The target is an XRE-family helix-turn-helix transcriptional regulator from Desulfotruncus, possibly a single domain of it: MHISKIIGDNFARIRKARGLSLDKVAEQTGVSKPMLGQIERGESNPSIATVWKIVNGLHIPFSELITEKKPKIELVRRGEVAPIVDDEIGITVYPLFSFQQDRRFDIFFVIINANSSYLSEPHDDGSEEYILMMEGTLEVTVGEATFALSAGDIMKFQANRQHIYRCISGQTVSFYNIVYYNEMI

The starting design is a 64-residue minibinder: MSMVEMAYELAKVYLSYGMKKEFFDVLKEIREMEPKEVFEKLGERLKGHELLYELYKEFMKEYQ

The two are predicted to dock like this:
């Protein structure tokens, strides 16, 4: 991410929200119209003196100009997440981080009841799944191959095939599941 | 907001993006174009941020 783009986008937003032309901003700030245009397009990283003139001429909080609106740190507390529960199958799924265009994966926490199984349909071609075992013993079948996973085991597989999760211990199993989606288009 | 505080806030933004050169450019600009006491006040303000102050000391050694 380039700071000049952040400044330009924020400046454009503030200017347009106030209904100001670049000419009017130039009058109020003492910054030339060509320079303001370059800044707005993210083509120029403005000097501190230029930022000063904009902030004071338009009477805007400096933070409004320089702050990226995305959170950089996210903490998810599982106890605050609304789970997806299927009592007939015996599975509980906590969606912790969901897919986004700049995050091409899901992270789930999964609980499967004792003696229960879950059939997962194939995902898109090129998708990958990671299972990070936490508690219990999980049996994973992918195609014709079957694997038993215990606490601490990590398994990756191509998720474009049908797969089955089975709890084969007398207790519940739990694991983190990451589903990565390759960009196909 | 004072020039010193604005420069300090901008410096923190540059550091968060790993933009050491741009931070040094701010220091050069203020030293060359503002009253001497503004640059001195900025130096004192930077003590409030350990990493920025270490970079400021590096700048002072390299650009005496």
């Amino acid at each position: 991410m380039h700071i000049s783009k952040i400044i330009g986008d924020n400046f454009a937003r503030i200017r347009k929200a106030r209904g100001l032309s670049l000419d009017k901003v130039a009058e109020q700030t003492g910054v030339s119209k060509p320079m303001l245009g370059q800044i707005e397009r993210g083509e120029s990283n403005p000097s501190i003196a230029t930022v000063w003139k904009i902030v004071n001429g338009l009477h805007i909080p400096f933070s409004e100009l320089i702050t990226e609106k995305k959170p950089k740190i996210e903490l998810v507390r599982r106890g605050e997440v609304a789970p997806i529960v299927d009592d007939e199958i015996g599975i509980t799924v906590y969606p912790l981080f969901s897919f986004q265009q700049d995050r091409r994966f899901d992270i789930f926490f999964v609980i499967i009841n004792a003696n229960s199984s879950y059939l997962s349909e194939p995902h898109d071609d090129g998708s990958e799944e990671y299972i990070l075992m936490m508690e219990g013993t999980l049996e994973v079948t992918v195609g014709e191959a079957t694997f038993a996973l215990s606490a601490g085991d990590i398994m990756k597989f191509q998720a474009n095939r049908q797969h089955i999760y089975r709890c084969i211990s007398g207790q519940t199993v739990s694991f983190y599941n990451i589903v990565y989606y390759n960009e196909m288009i | 907001m004072s020039m010193v505080e604005m420069a300090y806030e901008l410096a923190k933004v540059y550091l968060s993006y790993g933009m050491k050169k741009e931070f040094f450019d701010v220091l050069k600009e203020i030293r060359e174009m503002e009253p001497k006491e503004v640059f001195e006040k900025l130096g004192e303000r930077l003590k409030g941020h350990e990493l920025l102050y270490e970079l400021y000391k590096e700048f002072m050694k390299e650009y005496q």

The starting site is a largely hydrophobic, helical surface. The binder's first helix lies against target Ile3, Ile6, Ile48, Val51, Trp52, Phe62 and Ile66, with hydrogen bonds to target Asn45 and Glu68. All structures here are modeled, so every effect on binding is a prediction rather than a measurement. Substitutions are always in the binder, and each step is compared with the baseline, the best design so far.

Step 1 combines p.Met1Ser, p.Tyr17Leu and p.Met19Ile. The methionines rest on target Phe62 and Ile3, respectively, while the tyrosine touches target Ile6 and hydrogen-bonds to Glu68. Predicted affinity falls, and the starting design stays. The model cannot place the variant reliably, so the cause is uncertain, although leucine cannot supply the tyrosine's hydrogen bond.

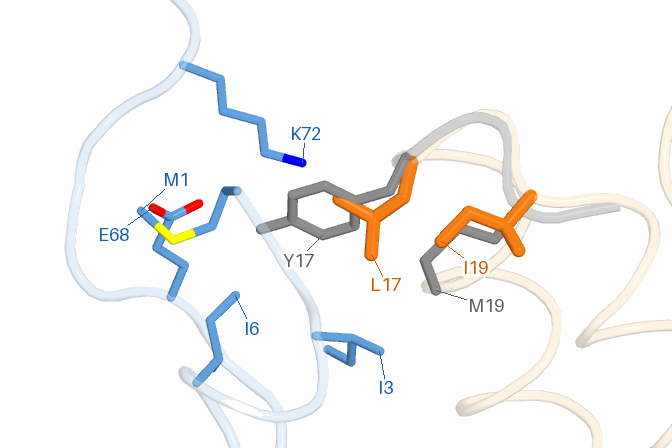
p.Tyr17Leu and p.Met19Ile, laid onto the earlier pose near target Ile3, Ile6 and Glu68, with old side chains gray, new ones orange and target residues blue. The close-ups each come from a single predicted structure, whose polar contacts are dashed; the text follows the consensus of the predictions, so the two can differ.

Step 2 makes p.Leu10Met, where the first helix meets target Phe62, and p.Leu51Tyr, at a loop position without lasting contact. The variant is predicted to bind more tightly and becomes the baseline. Met10 reaches target Ile48, Phe62 and Ile66. Tyr51 lies against Val93, Phe108 and Tyr118 on the target's strands and hydrogen-bonds to Asn177. A ring with a polar tip plausibly suits that mixed surface, though either substitution may contribute.

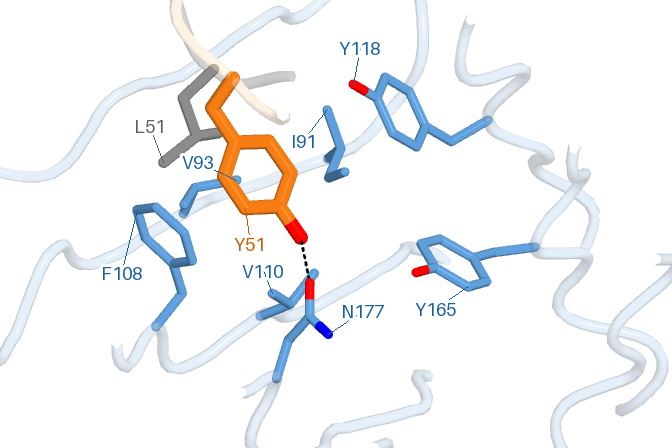
p.Leu51Tyr, with the old binder laid onto the new pose, among target Val93, Phe108, Tyr118 and Asn177.

Step 3 pairs p.Met6Leu with p.Glu54His. The first-helix methionine contacts target Ile48, Val51, Trp52 and Phe62; the fourth-helix glutamate touches target Tyr118 and sits near acidic Asp86. Predicted binding is improved, and both are kept. Leu6 has the same partners as before, while His54 hydrogen-bonds to target Asp86 and contacts Ile89 and Tyr118. Trading repulsion for a hydrogen bond is the likelier explanation.

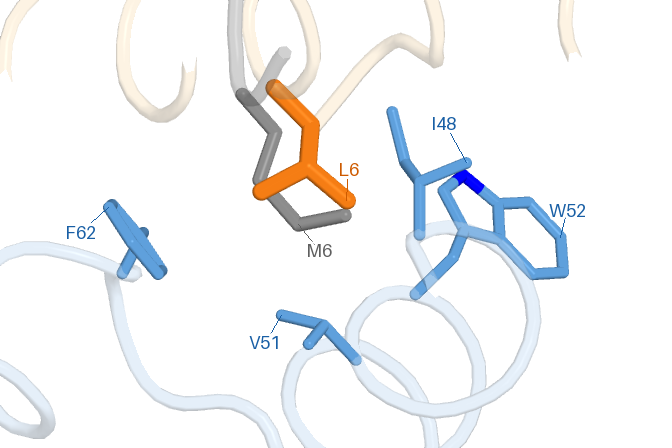
p.Met6Leu beside target Ile48, Val51, Trp52 and Phe62.

Step 4 introduces p.Ala7Leu, p.Glu29Asp and p.Leu55Phe. The alanine grazes target Ile48, the glutamate leans on it, and the leucine meets target Ile84. The set is computed to be strongly unfavorable and is dropped. Leu7 contacts target Ile48 and Phe55 adds Val85, but the shorter Asp29 loses its hold, and binder Tyr14 and Tyr17 lose their hydrogen bonds. The added bulk may displace the first helix.

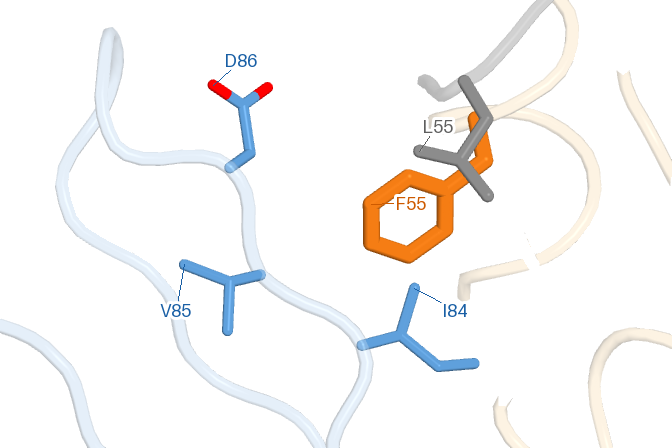
p.Leu55Phe beside target Ile84, Val85 and Asp86.

Step 5 tests p.Tyr17Arg and p.Glu50Pro. The tyrosine touches target Met1, Ile3 and Ile6 and bonds to Glu68. The loop glutamate hydrogen-bonds to target Tyr118, Ser120, His123, His163 and Tyr165, but lies near acidic Glu129. Predicted binding is essentially unchanged, so the baseline stands. Arg17 forms a salt bridge with target Glu68, and Pro50 settles against target Phe108, His123 and Val179. Gains and losses may cancel.

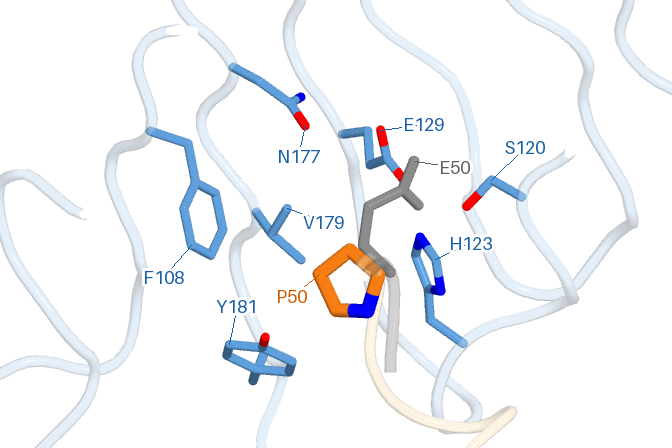
p.Glu50Pro near target Phe108, His123, Glu129 and Val179.

Step 6 reverses charges with p.Lys12Glu, at a residue that brushes target Phe99, and p.Glu50Lys, in the same polar network. The calculation shows no real preference, and neither is kept. Glu12 has no stable partner. Lys50 pairs with target Glu129 but gives up the bonds to Ser120 and His123, which may offset the better charge match.

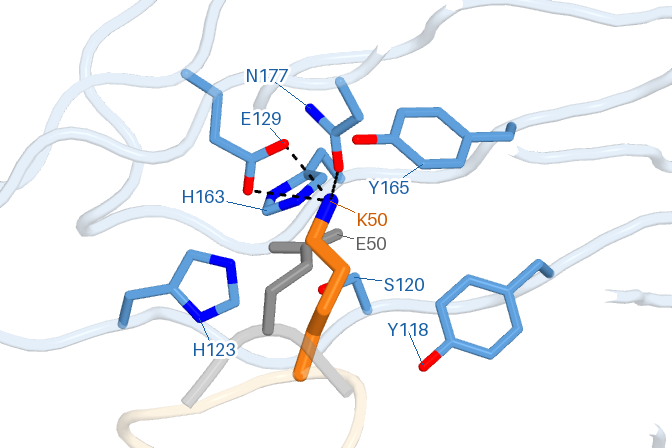
p.Glu50Lys among target Ser120, His123, Glu129, His163 and Tyr165.

Step 7 enlarges small first-helix residues through p.Ala7Leu and p.Ser16Tyr. The alanine only skims target Ile48, and the serine skims Pro95 and Ser98. This variant is predicted to bind much more weakly and is discarded. Leu7 meets target Ile48 and Tyr16 meets Ser98, yet binder Met1, Leu6 and Met10 each lose a hydrophobic partner. Leu7 is common to this step and step 4, suggesting crowding.

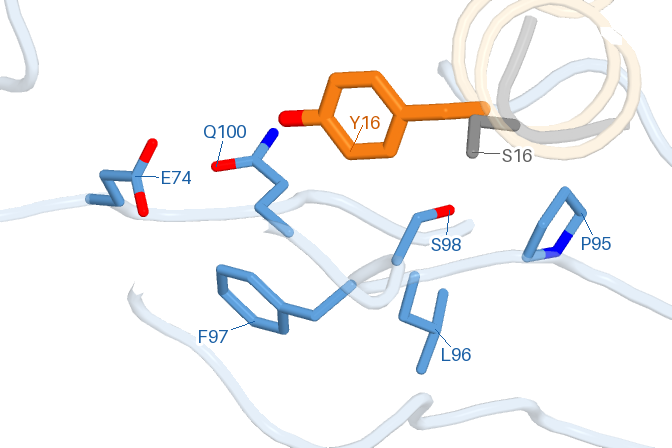
p.Ser16Tyr near target Pro95, Phe97 and Ser98.

Step 8 brings together p.Ala7Tyr, p.Met19Lys and p.Tyr51Ile. The alanine is marginally in touch with target Ile48, the methionine covers Ile3, and the tyrosine fills the strand site around Phe108 and Asn177. Predicted affinity falls sharply, and the baseline holds. No dependable pose emerges. Crowding at position 7, charge against a hydrophobic residue and loss of the ring are all possible causes.

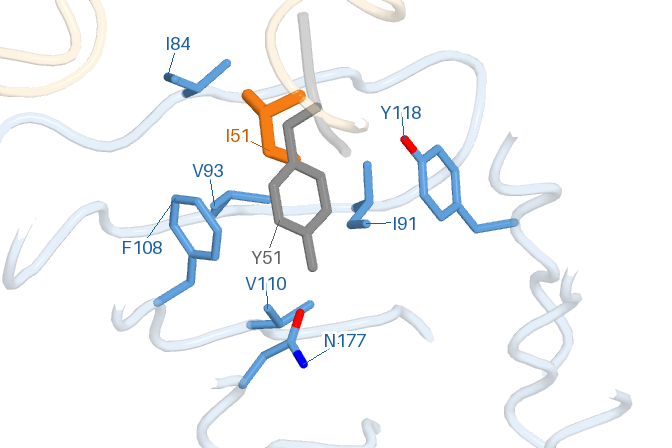
p.Tyr51Ile near target Val93, Phe108, Tyr118 and Asn177.

Step 9 applies p.Tyr53Ser and p.Leu55Gly to fourth-helix residues lying on target Glu121 and Ile84, respectively. Predicted binding is reduced, and the pair is set aside. Both replacements scarcely reach the target, and binder Tyr51 and His54 also lose contacts. Lost packing is a likely cause, and glycine may loosen the helix.

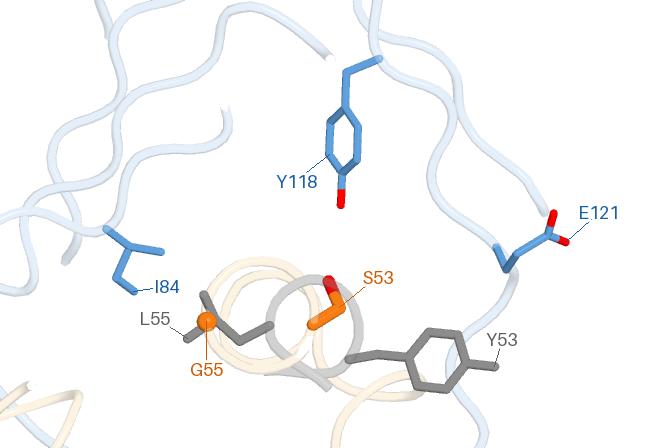
p.Leu55Gly and p.Tyr53Ser near target Ile84, Tyr118 and Glu121.

Step 10 makes p.Gly48Glu, p.His49Arg and p.Lys61Arg. The glycine and histidine make only glancing contacts around target His123, while the lysine forms a salt bridge with target Glu88. The combination is favored by the calculation and becomes the baseline. Arg61 bridges both target Asp86 and Glu88, Arg49 lies on Tyr181, and Glu48 bonds to the backbone of Asp124 despite the nearby negative charge. Arginine's broad charged group seems suited to the acidic pair, but its share is not isolated.

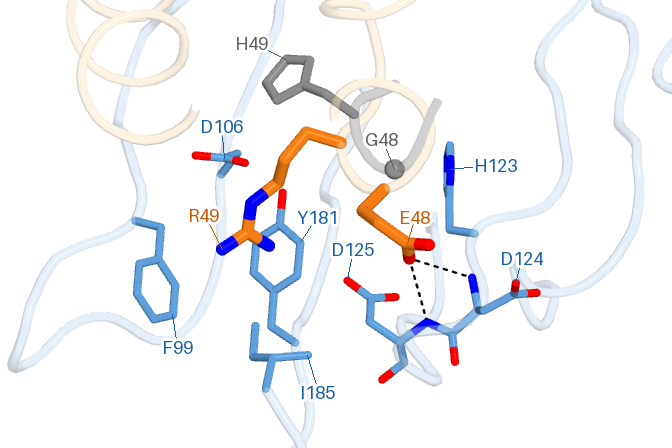
p.His49Arg and p.Gly48Glu near target His123, Asp124, Asp125 and Tyr181.

Step 11 combines p.Lys36Glu, at a third-helix residue with no stable contact, and p.Glu58Met, at a fourth-helix residue against like-charged target Asp86. It is computed to be highly unfavorable and is not kept. Glu36 stays out of contact and Met58 still touches target Asp86, while binder Lys20, Lys47 and Glu48 lose interactions. Removing an apparent repulsion brings no net benefit here.

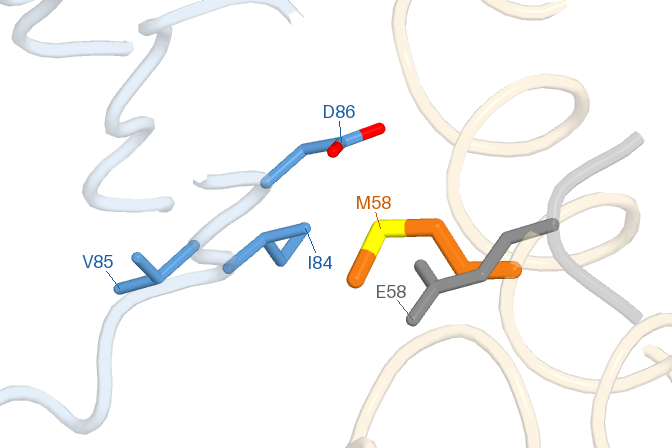
p.Glu58Met beside target Ile84, Val85 and Asp86.

Step 12 joins p.Ile30Val, where the second helix meets target Ile48, with p.Glu50Pro. The glutamate now bonds to target Tyr118, Ser120, His123 and His163, still near Glu129. Predicted affinity rises, and both are carried forward. Val30 hardly reaches target Ile48, while Pro50 rests on target Phe108, His123 and Val179. Proline removes a like-charge pairing and may stiffen the loop. The contrast with step 5 could reflect its different partner substitution or its new neighbors at 48 and 49.

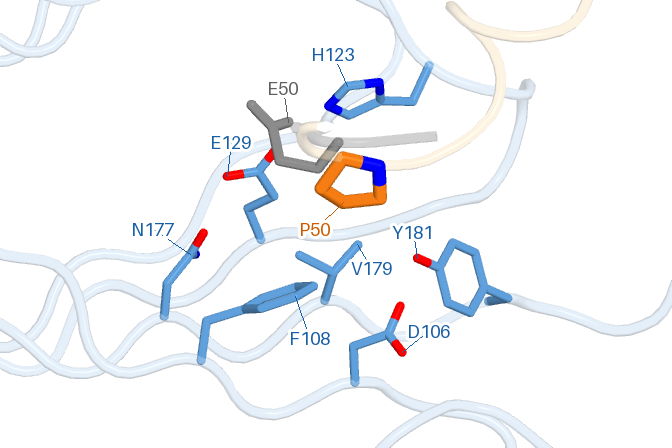
p.Glu50Pro among target Phe108, His123, Val179 and Tyr181.

Step 13 tests p.Ala7Gly, p.Glu9Gln and p.Glu58Met, at residues that respectively graze target Ile48, touch Phe62 and adjoin Asp86. The set is strongly disfavored by the calculation, leaving the baseline in place. The new residues keep those partners, but binder Met1 and Met3 lose contacts, so the first helix may shift.

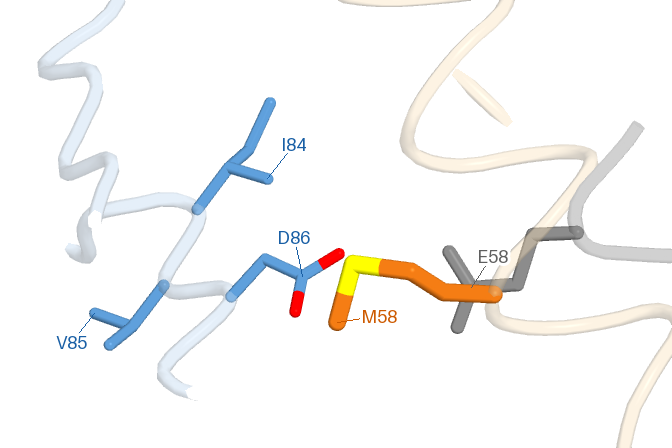
p.Glu58Met near target Ile84, Val85 and Asp86.

Step 14 uses only p.Glu9Gln and p.Glu58Met, again at the contacts with target Phe62 and Asp86. Predicted binding is greatly reduced, and the pair is dropped. Both contacts persist, while hydrogen bonds to target Asn45 and Asn56 disappear. The predicted loss evidently does not require glycine at position 7.

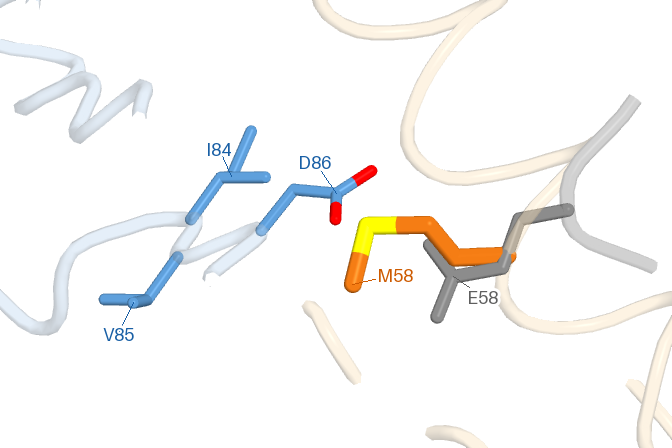
p.Glu58Met with target Ile84, Val85 and Asp86.

Step 15 couples p.Lys12Gln, at a residue now without a steady partner, with p.Glu58Met beside target Asp86. The variant is predicted to bind far more weakly, and the baseline remains. Gln12 makes no lasting contact, and Met58 still touches target Asp86. Met58 recurs in large predicted losses with different companions, making it the likely cause, though its own contacts do not explain why.

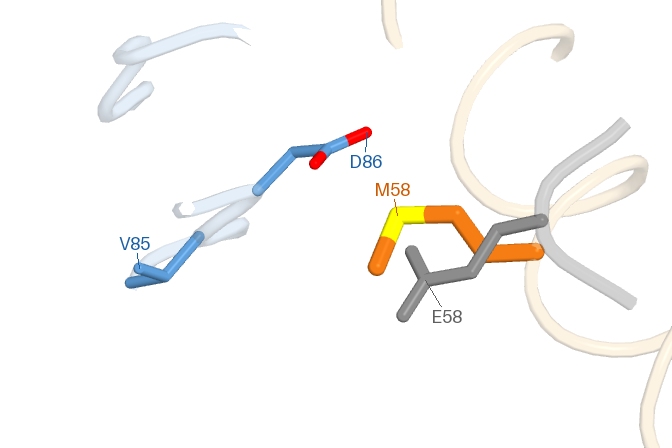
p.Glu58Met next to target Val85 and Asp86.

Step 16 makes p.Glu9Gln, against target Phe62, and p.Ala11Gly, at a first-helix position without steady contact. Predicted affinity is about the same, and neither is adopted. Gln9 keeps its contact and Gly11 gains none. Glutamine thus appears tolerated, which further implicates Met58 in steps 13 and 14.

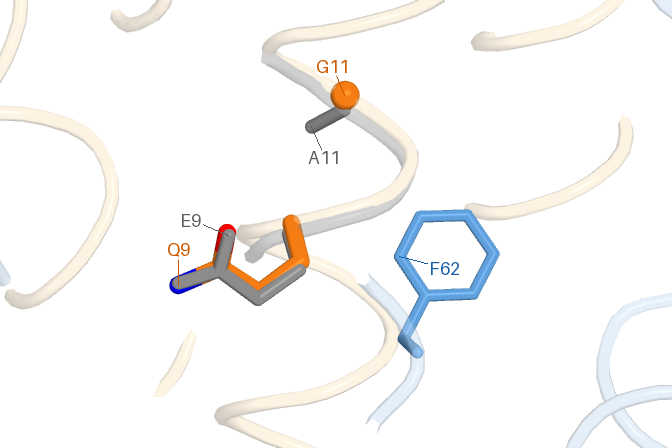
p.Glu9Gln and p.Ala11Gly, with target Phe62.

The best design overall comes from step 12 and is predicted to bind far more tightly than the start, with a confidently modeled interface: MSMVELAYEMAKVYLSYGMKKEFFDVLKEVREMEPKEVFEKLGERLKERPYLYHLYKEFMREYQ

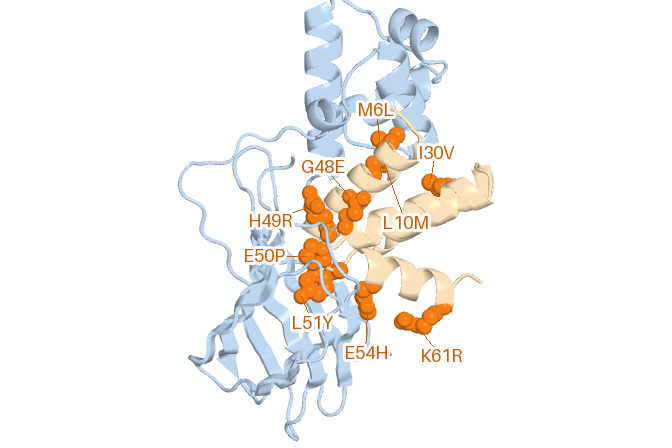
The final complex, with the target pale blue, the binder pale orange and side chains that differ from the start as orange spheres.

The predictions favor a binder that covers both the target's helices and its strands. On the helices, hydrophobic binder residues Met3, Leu6, Met10 and Val13 together cover target Ile3, Ile48, Val51, Trp52, Phe62 and Ile66, while binder Tyr14 and Tyr17 hydrogen-bond to target Asn45 and Glu68. On the strands, the favored arrangement is a tyrosine at binder position 51 reaching target Phe108 and Asn177, a proline at 50 against Val179, and a leucine at 55 on Ile84. The target's acidic Asp86 and Glu88 suit a hydrogen-bond donor at binder position 54 and an arginine at 61.

The calculations argue against bulk at binder position 7, against shrinking Tyr53 and Leu55 together, and most consistently against methionine in place of Glu58, despite that glutamate's acidic neighbor. Because substitutions come in groups, these preferences are firmer for the combinations than for any single residue.